# Designing a minibinder for Vibrio acyl-CoA synthetase

Target, acyl-CoA synthetase from Vibrio: MKKLALLTASIIMTSSAFASNITLTEQKNVDLGTFQSKEQALDAGFNLSESLQNMSSSELRAKLGLFTYTNVHDVNIDDSNVVIEEVAYARDDIQYRAILNVDYHFDAMRSND

Starting binder: SKEFLKKLKKLIASPNFEKYAKEFGDKYYEDLIDLVKENFGFEDKEEAEEFLEVLFKGNSPEEIKQFFKELLKKAQ

A model of the two together, with the target as the first chain:
């Protein structure tokens, strides 16, 4: 057997012994504004959700605003949902506000102030 | 560099941050990439560049300002 299994265990133990890396689970609410139809609001929400699924970890770090942690790694989208709110500016002027709620997790190392 | 950090600090303190933030990012793009890569633990310049492109395109001026404050804090 190659030493990979023992070396892998040593690497994991070493990281655990020296690193303050933690896995964090957080939620972000993205307000997408208002739209003339419910379909447009849903499209805006789901298009953003799809875009997030195609982003790299470094791109997600920026989009989700993960600025206070050092060495953010493995940013993953866990779930999302679109919330639509009706906004009435007049009896015959109803618009649709789209909000994308995003659940995600990532590995990070807390900043050494 | 120390000169760049002074420029960043001056921008953050400006009452006109929203007006000048994008121009600053365009003008000092290479300096920002280098500083971000060093202080945010990016493996290479390409990752830092991807981060900065999404940061400026997809965030409010207030969020960008918070990022610059964190960058300055880490680099000092």

All structures and binding outcomes here were predicted by computation, and none was measured in an assay.

## Helix 3 and its neighbors around target Phe67

Given Leu55Thr/Gly58Glu in the binder, the model expected unaltered binding in round 1. On helix 3, Thr55 still lay against target Phe67, while Glu58 replaced glycine's backbone hydrogen bond to target Lys63 with packing and a salt bridge. The starting design remained the incumbent, the best design so far.

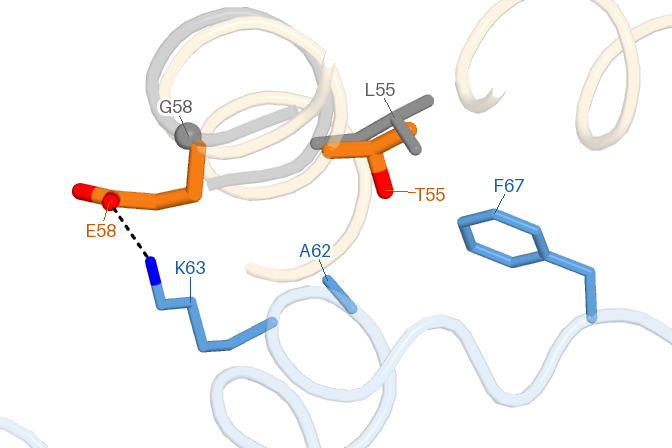
Leu55Thr/Gly58Glu near target Ala62, Lys63 and Phe67, with old side chains gray, new ones orange and target residues blue. Throughout, dashed lines are the polar contacts of just the one model drawn; the text goes by what most predictions agree on, which may be fewer bonds.

With Leu55Ile/Lys74Met in round 2, predicted affinity fell sharply. Binder Leu55 had rested against target Phe67, and Lys74, on helix 4, had hydrogen-bonded to the backbone of target Thr68. Methionine cannot donate that bond, a possible cause, but the variant could not be placed reliably.

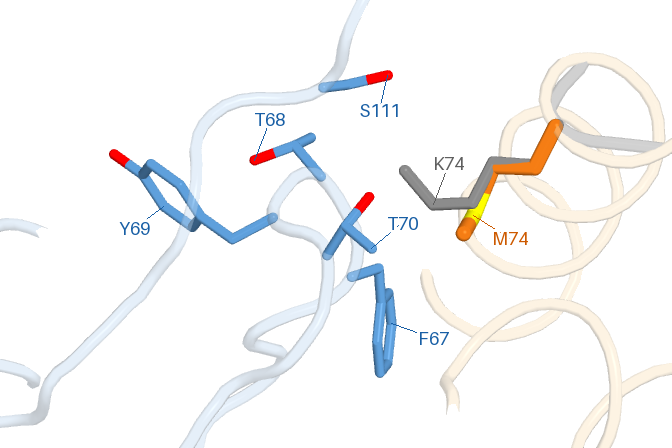
Lys74Met beside target Phe67, Thr68, Tyr69 and Thr70.

Round 3 changed the binder by Val54Glu/Phe67Leu, and a severe impairment of predicted binding followed. Val54 had nestled among target Glu59, Ala62 and Lys63, while the binder's Phe67 had met the target's own Phe67. The new pose was uncertain; repulsion from target Glu59 and the missing ring were both plausible costs.

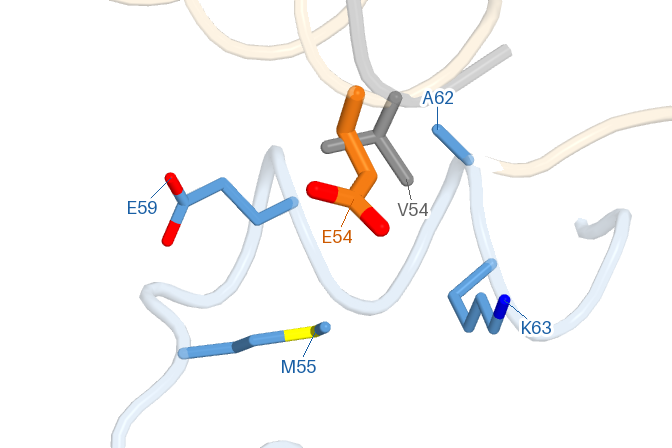
Val54Glu among target Met55, Glu59, Ala62 and Lys63.

In the round 4 simulations, Phe40Leu/Phe67Asn was predicted to bind far less favorably than the incumbent. Binder Phe40, on helix 2, had lain against target Arg61 and Phe67. Both substitutions removed aromatic partners of the target's ring, which may explain why no dependable arrangement emerged.

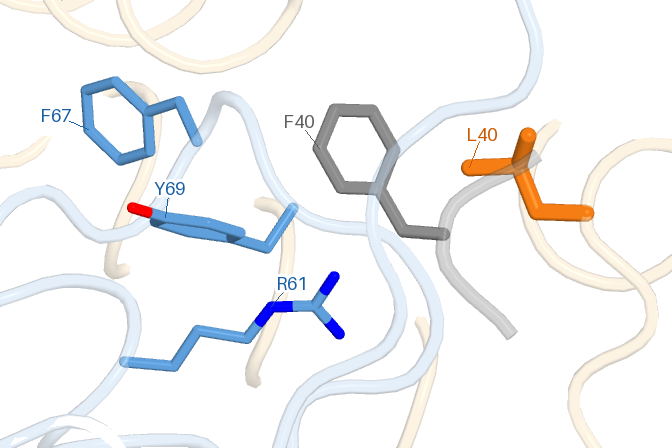
Phe40Leu near target Arg61, Phe67 and Tyr69.

Given Tyr29Leu/Val54Ala in round 5, the model expected much the same binding, and the incumbent stayed. Binder position 29 had no lasting target contact in either form. Ala54 kept target Glu59 but no longer reached Ala62 or Lys63, while binder Phe51 gained a backbone hydrogen bond to target Ser58, perhaps compensating.

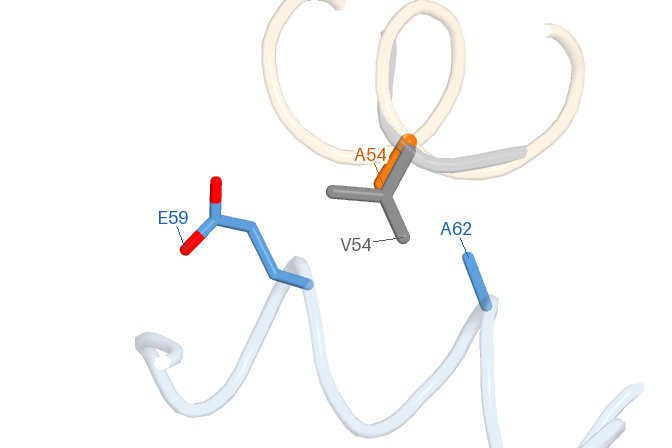
Val54Ala beside target Glu59 and Ala62.

With Phe40Leu/Glu63Asp in round 6, affinity was predicted to decrease steeply. Leu40 retained the packing and backbone hydrogen bond with target Arg61 but lost target Phe67. On helix 4, the shorter Asp63 gave up a salt bridge to target Lys28. Either loss could have mattered.

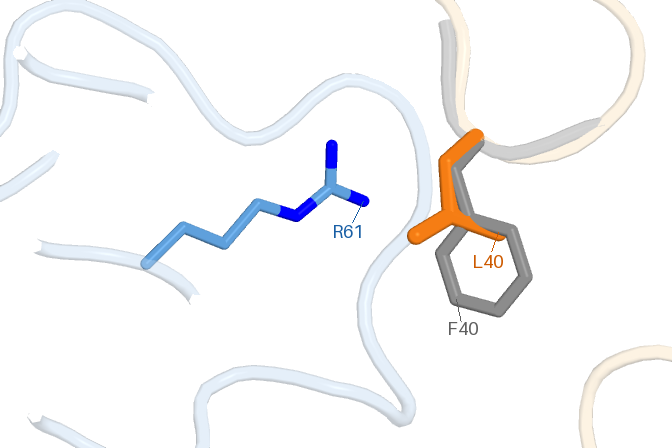
Phe40Leu beside target Arg61.

Round 7 introduced Phe51Tyr/Glu63Tyr, and modelled binding was greatly impaired. Binder Phe51 had sat among target Arg61, Ala62 and Phe67, where an added hydroxyl might fit poorly. Tyrosine at 63 could not form the salt bridge to target Lys28. Without a trustworthy pose, both explanations remained tentative.

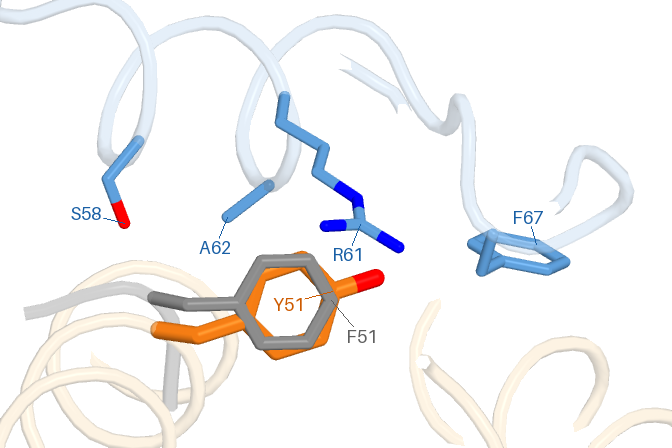
Phe51Tyr among target Ser58, Arg61, Ala62 and Phe67.

Simulated in round 8, Gly58Asn/Lys74Glu was expected to bind much less favorably than the incumbent, with no settled placement. Gly58 had hydrogen-bonded to target Lys63, and Lys74 to the backbone of target Thr68. Since position 58 had accepted glutamate, suspicion fell more on Glu74, which reversed the charge and removed a hydrogen-bond donor.

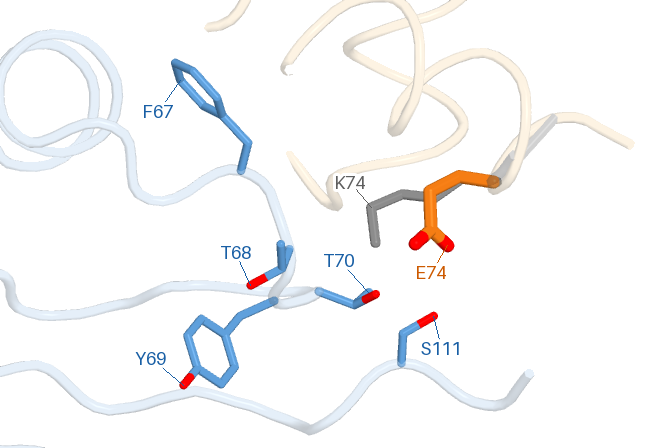
Lys74Glu beside target Phe67, Thr68, Tyr69 and Thr70.

## The rim, from target Glu59 to Thr70

Given Asp34Ser/Glu50Ala in round 9, the model expected improved binding, and this variant became the incumbent. Glu50, on helix 3, had hydrogen-bonded to target Ser56 and Ser58 but sat close to the like charge of target Glu59. Ala50 instead packed against that glutamate, so relief of repulsion plausibly outweighed the lost bonds. Binder position 34 made no steady contact before or after, though its contribution could not be separated.

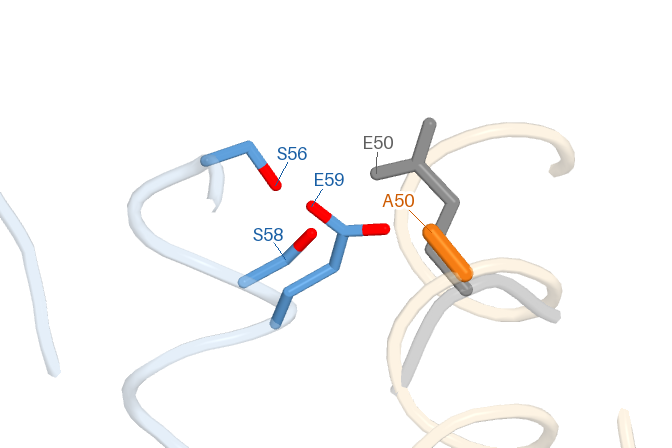
Glu50Ala near target Ser56, Ser58 and Glu59.

With Asn59Ser/Lys74Ala in round 10, predicted affinity decreased. Asn59, in a binder loop, had hydrogen-bonded to the backbone of target Ala62, a residue that serine only grazed. Ala74 lost the incumbent's hydrogen bonds to target Thr68 and Thr70. Binder Ala50 also parted from target Glu59, and binder Gly58 lost its bond to target Lys63.

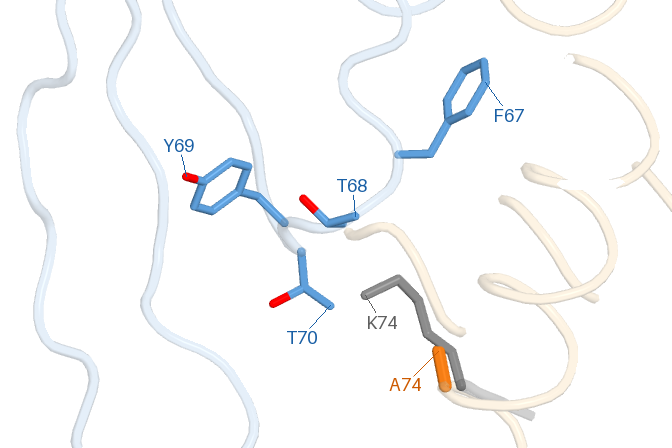
Lys74Ala beside target Phe67, Thr68, Tyr69 and Thr70.

Round 11 changed the binder by Asn59Ser/Glu63Phe, with no net effect on predicted binding, so the incumbent stayed. Glu63 had only brushed target Lys28 and Phe67, whereas Phe63 lay against target Gly65 and Phe67. The bonds to target Ala62 and Lys63 vanished again, but binder Lys74 gained one to the backbone of target Phe67. This suggested that Lys74Ala drove the previous decline, although Phe63 might have masked a cost of Ser59.

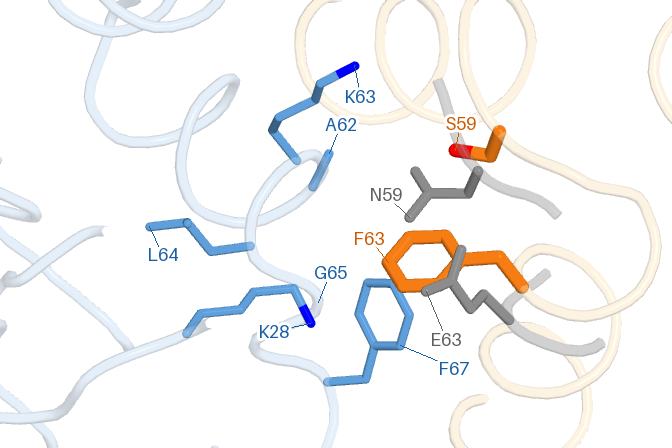
Asn59Ser/Glu63Phe near target Lys28, Ala62, Lys63, Gly65 and Phe67.

In the round 12 simulations, Glu47Val/Glu63Ser was computed to bind far less favorably than the incumbent. Glu47, on helix 3, had made a backbone hydrogen bond to target Ser58, and Glu63 only glancing contacts. The variant's position was unresolved, and those modest interactions did not explain so large a drop.

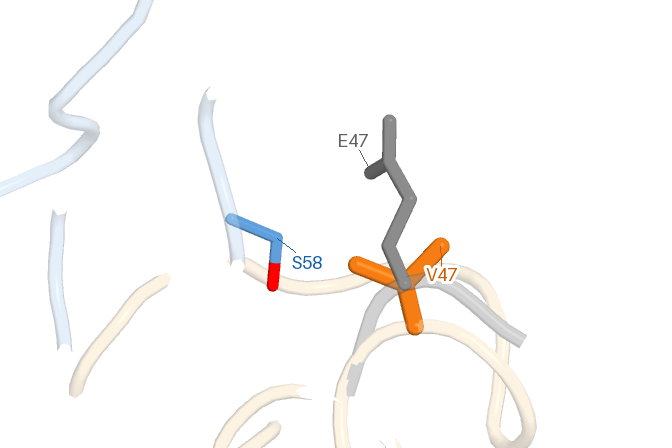
Glu47Val beside target Ser58.

## The aromatic cluster at target Arg61 and Phe67

Given Phe51Asp/Lys74Thr in round 13, the model expected greatly diminished binding and found no reliable complex. Aspartate put a charge where a ring had met target Ser58, Arg61, Ala62 and Phe67, and shielding a charge from water is generally costly. Thr74 was probably also too short to reach target Thr68 and Thr70.

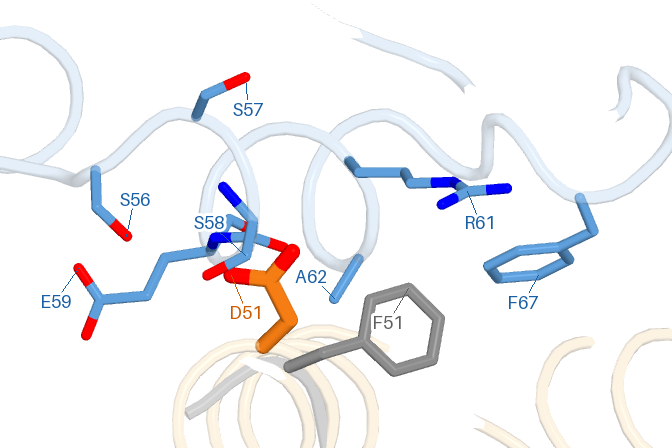
Phe51Asp among target Ser58, Glu59, Arg61, Ala62 and Phe67.

With Phe40Leu/Phe67Ile in round 14, computed affinity dropped heavily. Both binder rings had contacted target Phe67, and both replacements were still hydrophobic. The pose was uncertain, but the result suggested that this patch needed size or aromatic shape as well as nonpolar character.

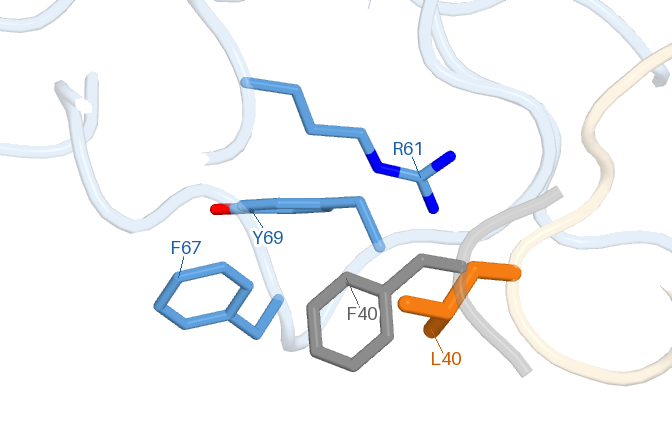
Phe40Leu near target Arg61, Phe67 and Tyr69.

Round 15 introduced Phe40Tyr/Phe67Leu, and predicted binding suffered badly. Tyr40 kept the old contacts and added a hydrogen bond to the backbone of target Phe67, a residue that Leu67 still touched. However, binder Phe42 left target Arg61, and binder Lys74 lost its bond to target Thr68. Those losses may have outweighed the local gain, a reason to inspect the whole interface after any substitution.

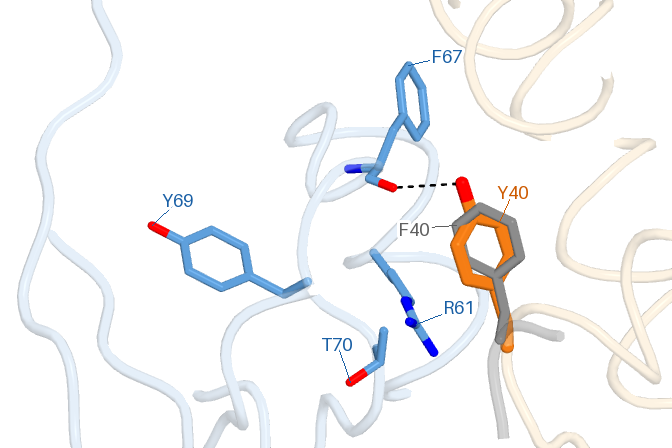
Phe40Tyr near target Arg61, Phe67, Tyr69 and Thr70.

## The flanks at target Ser58 and Thr68

Simulated in round 16, Glu47Asp/Lys69Glu was predicted to bind more favorably than the incumbent and replaced it. Asp47 only skimmed target Ser58, where Glu47 had made a backbone hydrogen bond, and binder Ala50 lost contact with target Glu59. Position 69, on helix 4, had no steady target contact either way. The contacts did not explain the gain.

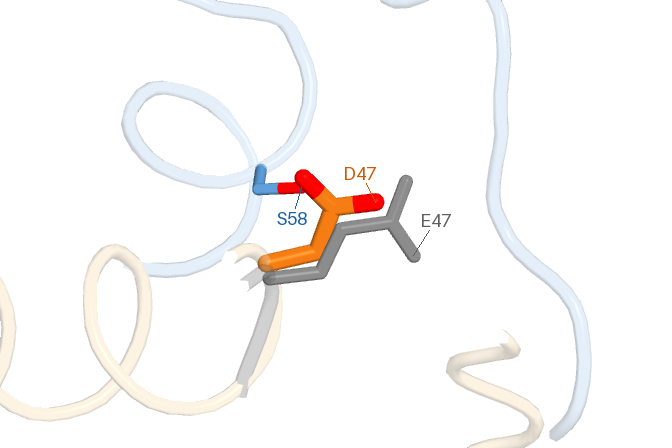
Glu47Asp beside target Ser58.

Given Phe42Ser/Val54Ile in round 17, the model expected much weaker binding. Ser42, in a binder loop, traded the ring's contact with target Arg61 for a hydrogen bond to target Ser58. Ile54 kept valine's partners and added target Met55, and binder Ala50 regained target Glu59, but binder Lys74 lost its bond to target Thr68. The added contacts apparently could not make up for the losses.

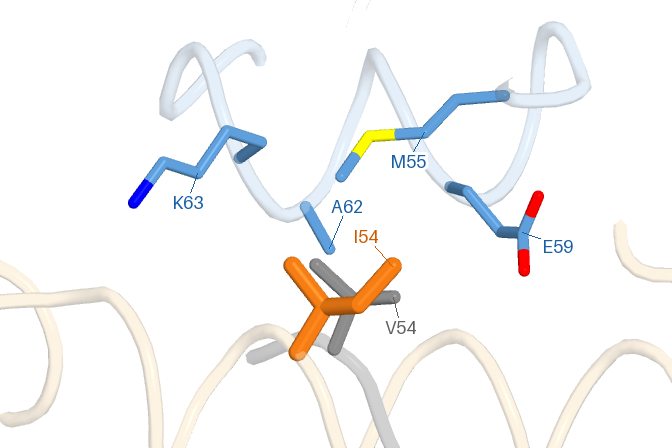
Val54Ile among target Met55, Glu59, Ala62 and Lys63.

With Glu70Gln/Lys73Leu in round 18, predicted affinity stayed about level, and the incumbent was kept. On helix 4, Gln70 lay against target Phe67 and Thr68 as glutamate had, suggesting that this contact did not depend on charge. Binder position 73 made no lasting contact in either form.

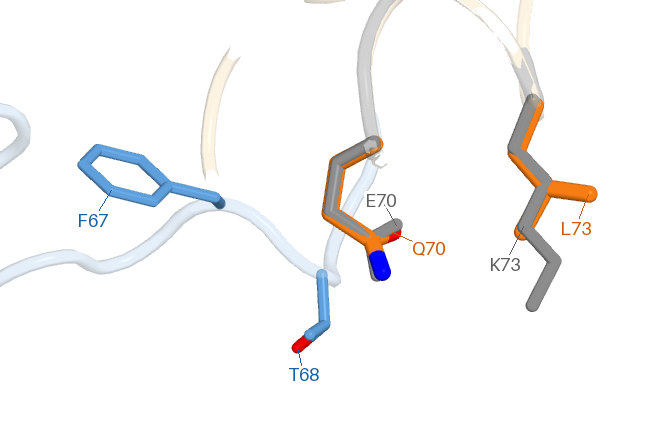
Glu70Gln/Lys73Leu near target Phe67 and Thr68.

## The interface as a whole

The best design came from round 16. It carried Asp34Ser/Glu47Asp/Glu50Ala/Lys69Glu, was predicted to bind better than the start, and had a confidently modelled interface.

Final binder: SKEFLKKLKKLIASPNFEKYAKEFGDKYYEDLISLVKENFGFEDKEDAEAFLEVLFKGNSPEEIKQFFEELLKKAQ

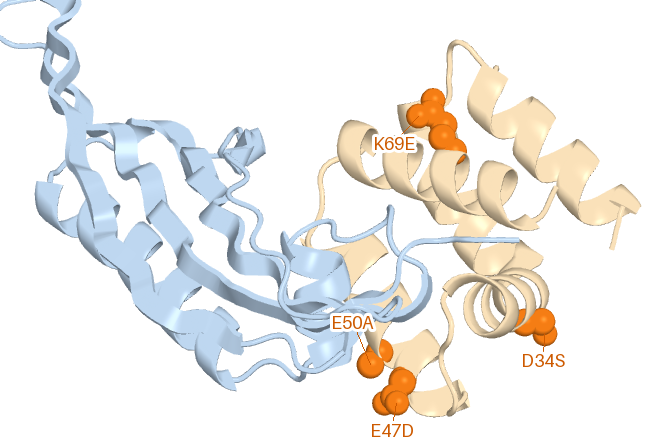
The final complex, with the target pale blue, the binder pale orange and side chains that differ from the start as orange spheres.

The predictions favored phenylalanines at binder positions 40, 42, 51 and 67, which together covered target Arg61, Ala62 and Phe67. They also favored Lys74, a long hydrogen-bond donor that reached the backbone of target Thr68. Every variant altering one of these residues fared worse, although substitutions always came in pairs, so their individual importance remained an inference.

Around that core, the binder retained Val54 against the target helix, Leu55 and Glu70 against target Phe67, and Gly58 and Asn59 hydrogen-bonded to target Lys63 and Ala62. These sites appeared more forgiving, since Ala54, Thr55, Glu58, Ser59 and Gln70 each occurred in a variant that held level. Near target Ser58 and Glu59, the favored designs had a small, uncharged residue at binder position 50 and kept an acid at 47.

The predictions argued against placing negative charge beside target Glu59, shrinking the aromatic cluster or making it polar, and accepting a new local contact at the expense of the binder's hold on target Arg61 and Thr68.